Fitting a minibinder to a Streptomyces DUF305 protein

A tryptophan, set in a helix among alanines and leucines, marked the site examined here on a DUF305 domain-containing protein from an unclassified Streptomyces. Its partner was a helical minibinder of 64 residues. Nothing was measured: every structure and outcome below came from computational prediction.

Target sequence: MKAVRGTAAALFALLVVTGCSSAPSADRKPPAASTPVRPGPVDTLSGATDAAWIQLMTPMNEGAVELLTMAADRAGDPRLRSWASDLATAHRAELGRMRALLKQLGLPSTNVHEGHEMPGMVTPGDLTQARAAEGAAFEKVFVVQIREHLEHSARVSRSEVDAGSEASAKKLAAALVEARRGELAGLGRVTA

Starting binder: MDEKIERYLELLKRVDEGLYPLAYIALSQNPDHFKDVARIFGSSVDPSDSTAEELKDFVKEVVQ

This is the structural model for those sequences.
Amino acid sequence: MKAVRGTAAALFALLVVTGCSSAPSADRKPPAASTPVRPGPVDTLSGATDAAWIQLMTPMNEGAVELLTMAADRAGDPRLRSWASDLATAHRAELGRMRALLKQLGLPSTNVHEGHEMPGMVTPGDLTQARAAEGAAFEKVFVVQIREHLEHSARVSRSEVDAGSEASAKKLAAALVEARRGELAGLGRVTA
Amino acid sequence: MDEKIERYLELLKRVDEGLYPLAYIALSQNPDHFKDVARIFGSSVDPSDSTAEELKDFVKEVVQ
Repeated sequence: MKAVRGTAAALFALLVVTGCSSAPSADRKPPAASTPVRPGPVDTLSGATDAAWIQLMTPMNEGAVELLTMAADRAGDPRLRSWASDLATAHRAELGRMRALLKQLGLPSTNVHEGHEMPGMVTPGDLTQARAAEGAAFEKVFVVQIREHLEHSARVSRSEVDAGSEASAKKLAAALVEARRGELAGLGRVTA
Repeated sequence: MDEKIERYLELLKRVDEGLYPLAYIALSQNPDHFKDVARIFGSSVDPSDSTAEELKDFVKEVVQ
């Protein structure tokens, strides 16, 4: 059933207002006051969204790099190997930007949801499954796992674009949405 | 995790797969934000989807 609409994510962008929630007669902002100091990443619901996104994406890319590196060595189809090698390189570059963003936002690089399976995460179990497969079976397992990563990584990143507040996080998320689109198209070409 | 939060996340996962992981992490770290998060989502879902309507109804119960 695919009744899910992408528009729900836009409403996280209103989270700044709800930070005044529990009682009150919200202290409305004067137009001229502007926002002199941005709250920390977990001080508001929008900041919590930015933090959640980057703390999720970092381990998602780390797992994907392991899987892509395995395919670059082990896929029988040379087009798939080359594609996997190129994506591993691109994902490593993204990781550099993700780690810089974690540092900028004062967030730990620790996988804060370790032990919980998220859609699109390449888990140690997934890697064990891929590692155990050989030949054509490996390629089948790899394509299923990497497609799931690319699709969910894009969906989650689109939600950050819509719901986040930190400009640098939203910019990186938008870049990932575009990158995943091209990567999925490439996967379709090399597996056709 | 609180039963209401778990039920909310279960429903959200079926309605919006992109937002679910972000909400999961945010509410795991900041459960006190639950009513605010639920209020915002309750207003955004398409009422023509029965799963989305179930989420909307649950949110109304929780936010009261």

At the start, the binder's second helix lay across the site. Its L22 rested against the target's tryptophan, W53, and against target A52, V156 and S159. Binder Y24 hydrogen-bonded to H116 in a target loop, and binder E17 formed a salt bridge with target R155. The binder's third helix leaned on target L45 and on hydrophobic residues near the start of the target chain.

The first variant, A26->I, probably improved binding greatly, according to the model. The alanine, in the second helix, had reached only target A48, whereas isoleucine also met L45 and T49. The binder shifted, and its H33 left target L45. The larger nonpolar side chain presumably filled space that alanine had left open. This became the best design so far.

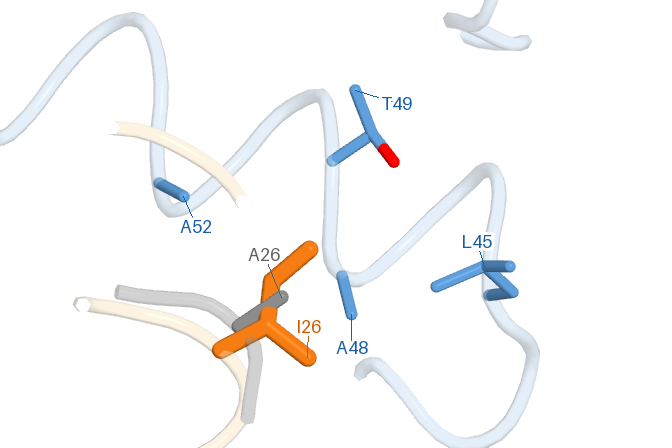
A26->I beside target L45, A48, T49 and A52, with the old side chain gray, the new one orange and the target's residues blue. Dashes in these pictures mark polar contacts in a single prediction; only those that persist from model to model count as bonds in the text.

For predicted binding, the combination of L22->M, Y24->H and H33->V was very harmful. Binder L22 had occupied the patch around target W53, and Y24 had lain against target H116 and M118, while H33 only grazed the target. The variant could not be placed reliably and was dropped. Disturbing two well-seated side chains at once may have been responsible.

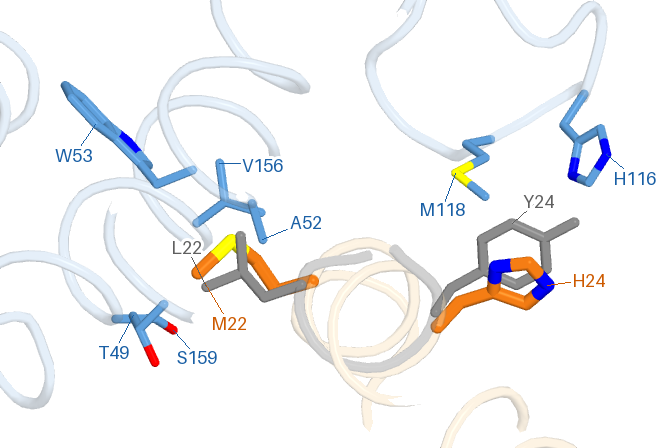
L22->M and Y24->H among target A52, W53, H116, M118 and V156.

D16->L, Y24->F and S44->A seemed to diminish predicted affinity sharply. No dependable pose emerged. Of these binder positions, only Y24 had held steady contact, and phenylalanine lacks the hydroxyl with which tyrosine could bond to target H116. That loss was a plausible cause, although the other swaps could not be excluded.

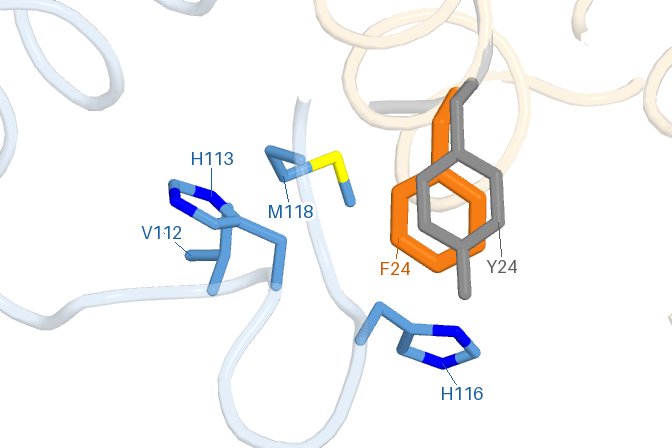
Y24->F near target V112, H113, H116 and M118.

R39->E, I40->V and S43->T probably made little difference to modelled binding. Binder positions 39 and 43 had no lasting contact before or after, and the shorter V40 still touched target L45. Binder D36 gained target P41 as binder V37 lost target L45. The third helix apparently tolerated these swaps, but they were not kept.

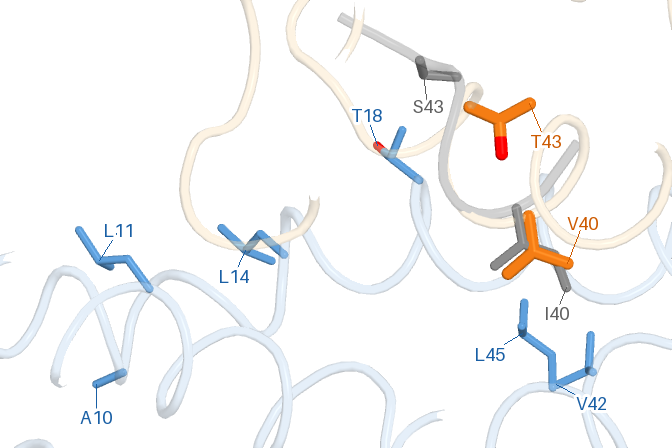
I40->V and S43->T with target L11, L14, V42 and L45.

For binding to the target, P21->Q, I40->V and D46->E were predicted to be very harmful. The proline had sat against target L56, M118 and V156. Glutamine gave up V156 and hydrogen-bonded to the backbone of target P119, while the binder moved and its G18 lost a backbone bond to target S159. Binder position 46 made no steady contact and V40 had been tolerated before, so suspicion fell on placing a polar amide in a largely nonpolar pocket.

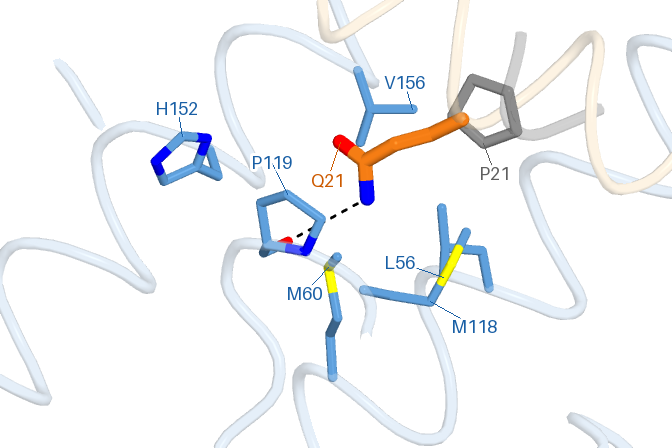
P21->Q among target L56, M60, M118, P119, H152 and V156.

V37->A alone seemed to diminish computed affinity. Alanine still touched target L45, but the pose changed. The salt bridge to target R155 passed from binder E17 to D16, binder G18 lost its bond to target S159, and binder P21 slid from target V156 toward P119. Shrinking a side chain in the third helix had apparently unsettled the second.

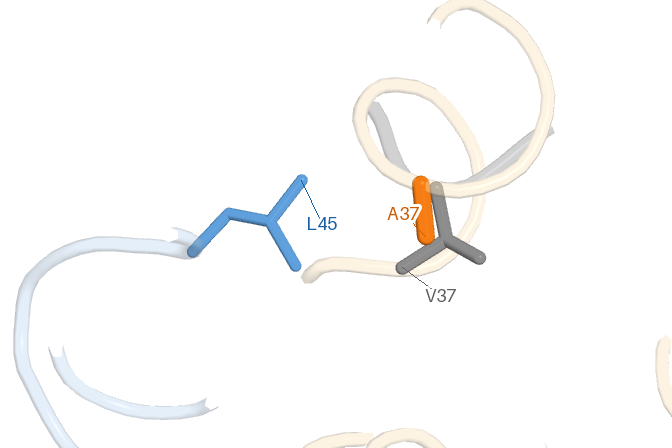
V37->A next to target L45.

E17->K, I26->V and V45->I probably impaired binding severely, as modelled. With no trustworthy pose, only the old contacts offered clues. Lysine put a positive charge where glutamate had paired with target R155, inviting repulsion, and valine trimmed the side chain that had reached target L45 and T49. Binder V45, in a loop, had made no stable contact.

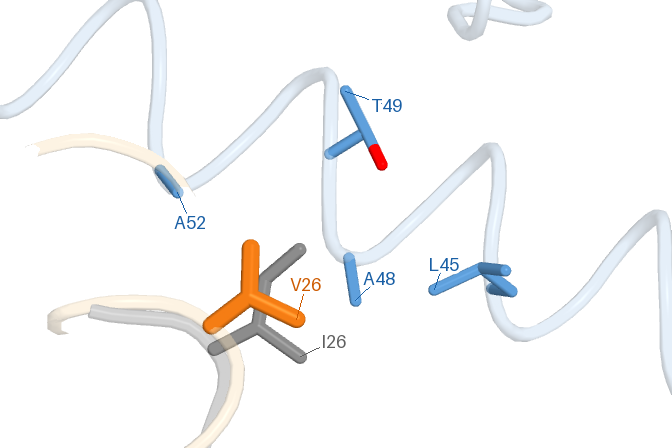
I26->V beside target L45, A48, T49 and A52.

For predicted binding, D16->H, E17->V and P21->M were beneficial. Methionine kept the proline's contacts with target L56, M118 and V156 and extended to M60, P119 and H152. Binder V17 replaced the salt bridge with packing against target P119, H152 and R155, while H16 merely brushed target S159. Binder G18 lost its backbone bond there. A long, flexible, nonpolar side chain filling the pocket was the likeliest explanation, though no swap was tested alone. All three joined I26 in the best design so far.

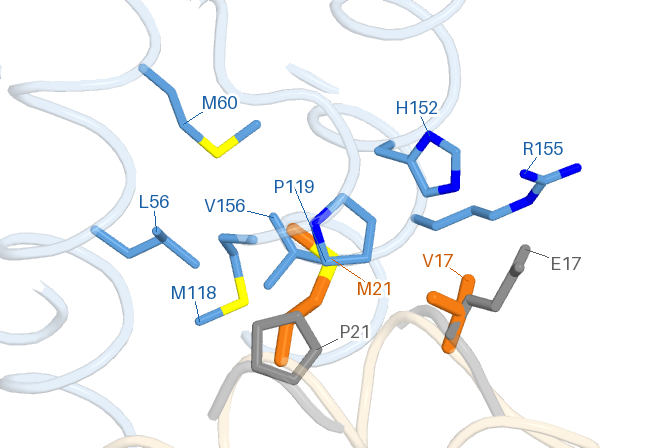
P21->M and E17->V among target L56, M60, M118, P119, H152, R155 and V156.

L19->A, Y20->F and V37->M seemed to lower the expected affinity. Binder A19 kept its backbone bond to target S159 but lost the leucine's packing. F20 gave up the tyrosine's hydrogen bond to target H116 and scarcely reached P119. Binder M37 stayed on target L45, from which binder I40 withdrew. Any of these losses might have outweighed the contacts gained elsewhere.

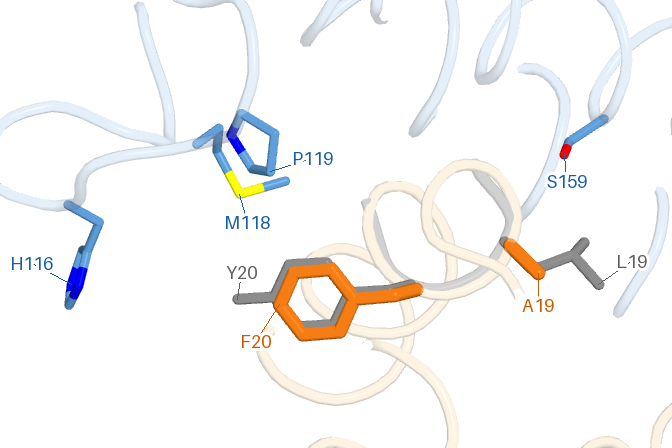
Y20->F and L19->A near target H116, M118, P119 and S159.

M21->I, H33->N and V37->F probably weakened binding greatly, by the prediction. The model found no convincing placement. Isoleucine, branched close to the backbone, may have been unable to follow methionine toward target M60, and phenylalanine may have crowded target L45. Binder H33 had also bonded to the backbone of target V42, so the cause remained open.

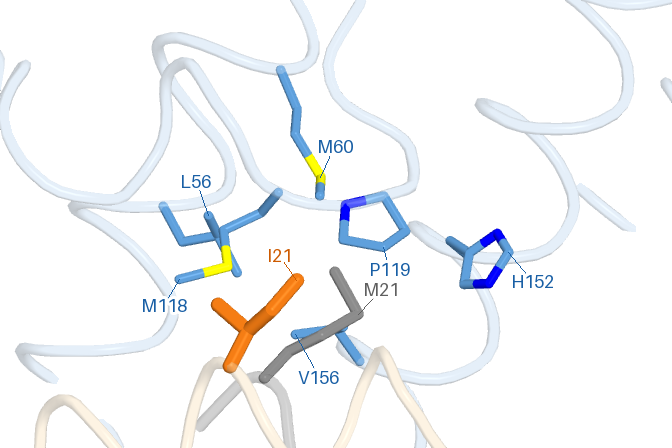
M21->I among target L56, M60, M118, P119, H152 and V156.

For binding to the target, D2->S, V17->D and H33->A were computed to be very harmful. Aspartate restored a salt bridge with target R155 but surrendered the valine's packing, and binder M21 lost target M60. A33 no longer held target V42 or T44, and binder position 2 stayed out of contact. A charge pair at the pocket's rim was evidently too little to offset these losses.

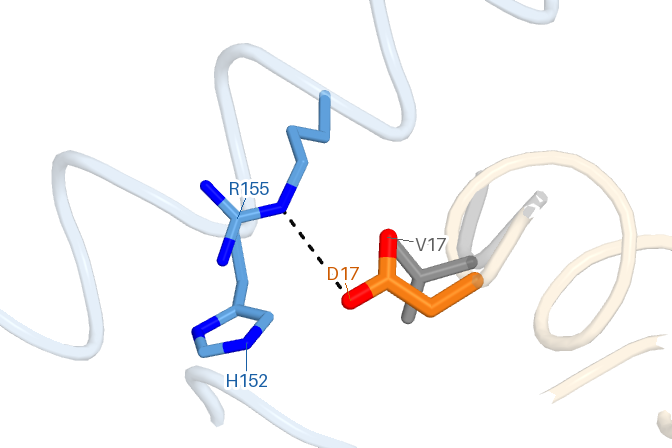
V17->D beside target H152 and R155, with the old binder laid onto the new pose.

L19->V, V37->D and I40->Q seemed to reduce modelled affinity steeply. Binder V19 retained only the backbone bond to target S159. D37 and Q40 still lay against target L45, but polar groups pay to shed water and a leucine side chain offers no hydrogen bond in return, which may explain the decline.

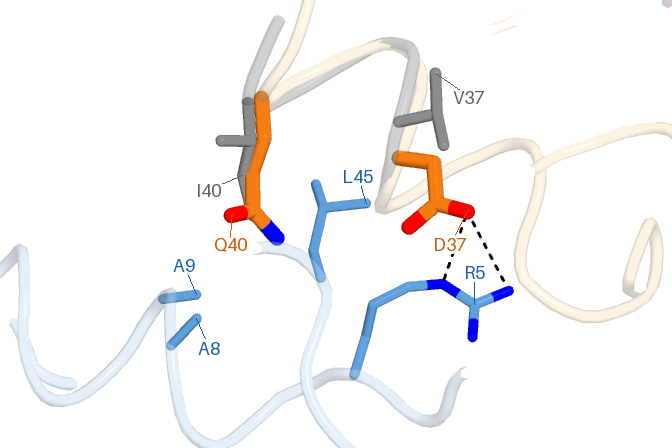
V37->D and I40->Q with target R5, A8, A9 and L45, the old binder laid onto the new pose.

Y8->F, I25->V and F41->Y probably improved binding, in the model's estimate. Binder F41 had touched target A163, whereas tyrosine lay against target L45 and hydrogen-bonded to T49. Binder I26 moved off those two residues toward target A52, and binder V37 also left L45. The smaller V25 kept target A52 but lost L56, V112 and M118, while binder position 8 remained outside the interface. The tyrosine's ring and hydroxyl could have suited the adjacent leucine and threonine, but its contribution was not isolated. All three swaps entered the best design so far.

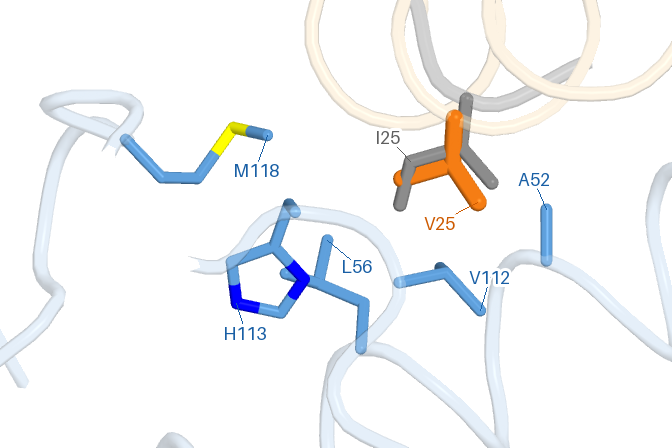
I25->V near target A52, L56, V112, H113 and M118.

For predicted binding, R14->K, K35->P and K56->L were very harmful. None of these binder positions touched the target steadily before or after, so their contacts gave no explanation. Proline may have distorted the third helix. The pose did shift, and binder L19, Y20 and Q29 lost interactions with target S159, H116 and V112, respectively.

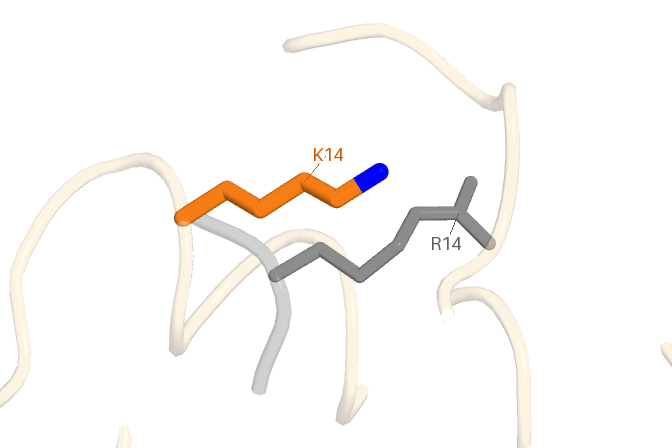
R14->K with the old binder laid onto the new pose and no target residue near enough to draw.

M21->F, Y24->S and Y41->L seemed to cut computed affinity drastically. No reliable complex was obtained. A rigid ring may have fitted the methionine's pocket poorly, serine was presumably too short to cover target H116 and M118, and leucine could not supply the hydrogen bond to target T49.

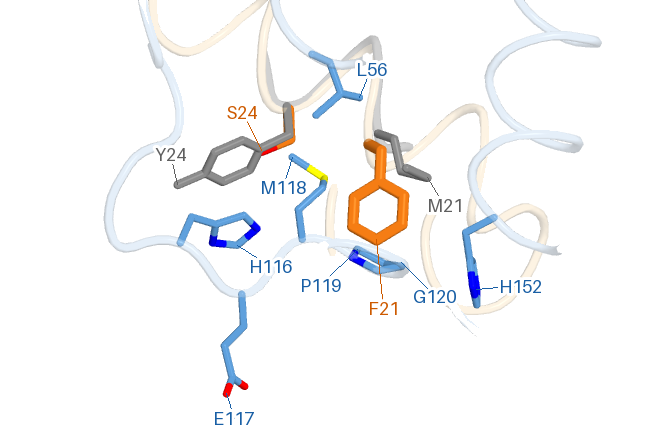
M21->F and Y24->S near target L56, H116, M118, P119 and H152, with the variant laid onto the earlier design's pose.

L19->Y, L22->F and D36->L probably impaired binding, as predicted. Binder F22 touched more of the target than leucine had, adding T49, L56 and E160, and binder L36 settled against target V42 and L45. Yet Y19 lost the backbone bond to target S159, and binder M21 lost target M60 and H152. The added bulk may have eased the methionine out of its pocket.

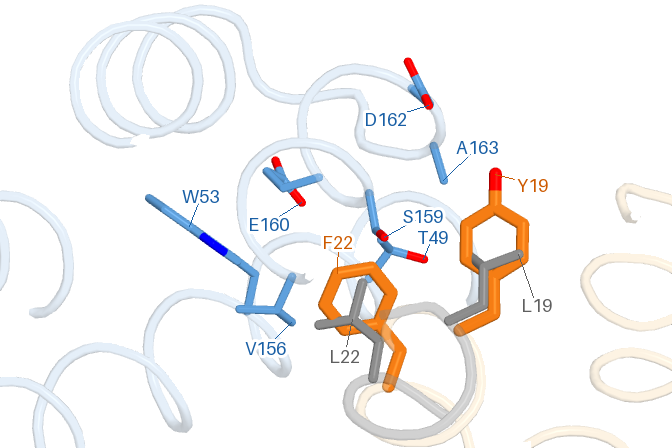
L22->F and L19->Y among target T49, W53, V156, S159, E160 and A163.

The best design overall was therefore the thirteenth variant, carrying Y8->F, D16->H, E17->V, P21->M, I25->V, A26->I and F41->Y. It was predicted to bind far better than the starting design, and its interface was modelled with confidence.

Final binder: MDEKIERFLELLKRVHVGLYMLAYVILSQNPDHFKDVARIYGSSVDPSDSTAEELKDFVKEVVQ

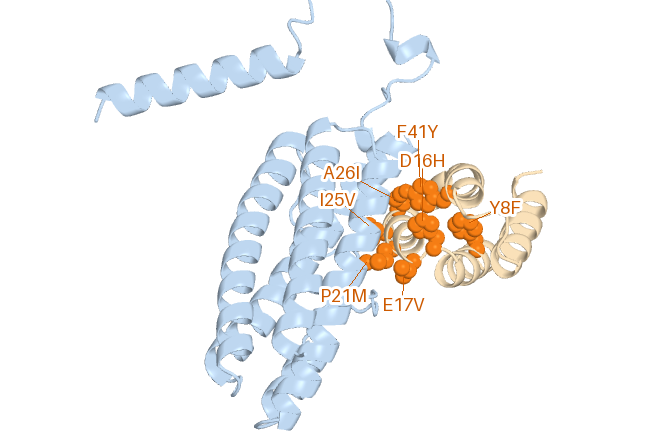
The final complex, with the target pale blue, the binder pale orange and the side chains that differ from the start as orange spheres.

The predictions favored a mostly nonpolar face on the binder's second helix: isoleucine at 26 against target A48 and A52, leucine at 22 beside target W53, and flexible methionine at 21 reaching toward target M60, with valines at 17 and 25. Of these, only isoleucine 26 was tested alone. Around that core, the preferred binder had tyrosines at 20 and 24 bonding to target H116 and leucine at 19 against target S159. Its third helix placed H33 by target T44, I40 on target L45 and Y41 within bonding reach of target T49, and kept valine at 37.

The predictions disfavored, mostly in combined swaps, polar, branched or aromatic replacements at binder position 21, lysine or aspartate at 17, aromatic bulk at 19 and 22, and removal of the interface tyrosines. They also went against polar side chains at 37 and 40 and proline within the third helix. An extra contact or salt bridge did not by itself signal better predicted binding, particularly when the second helix lost some of its fit.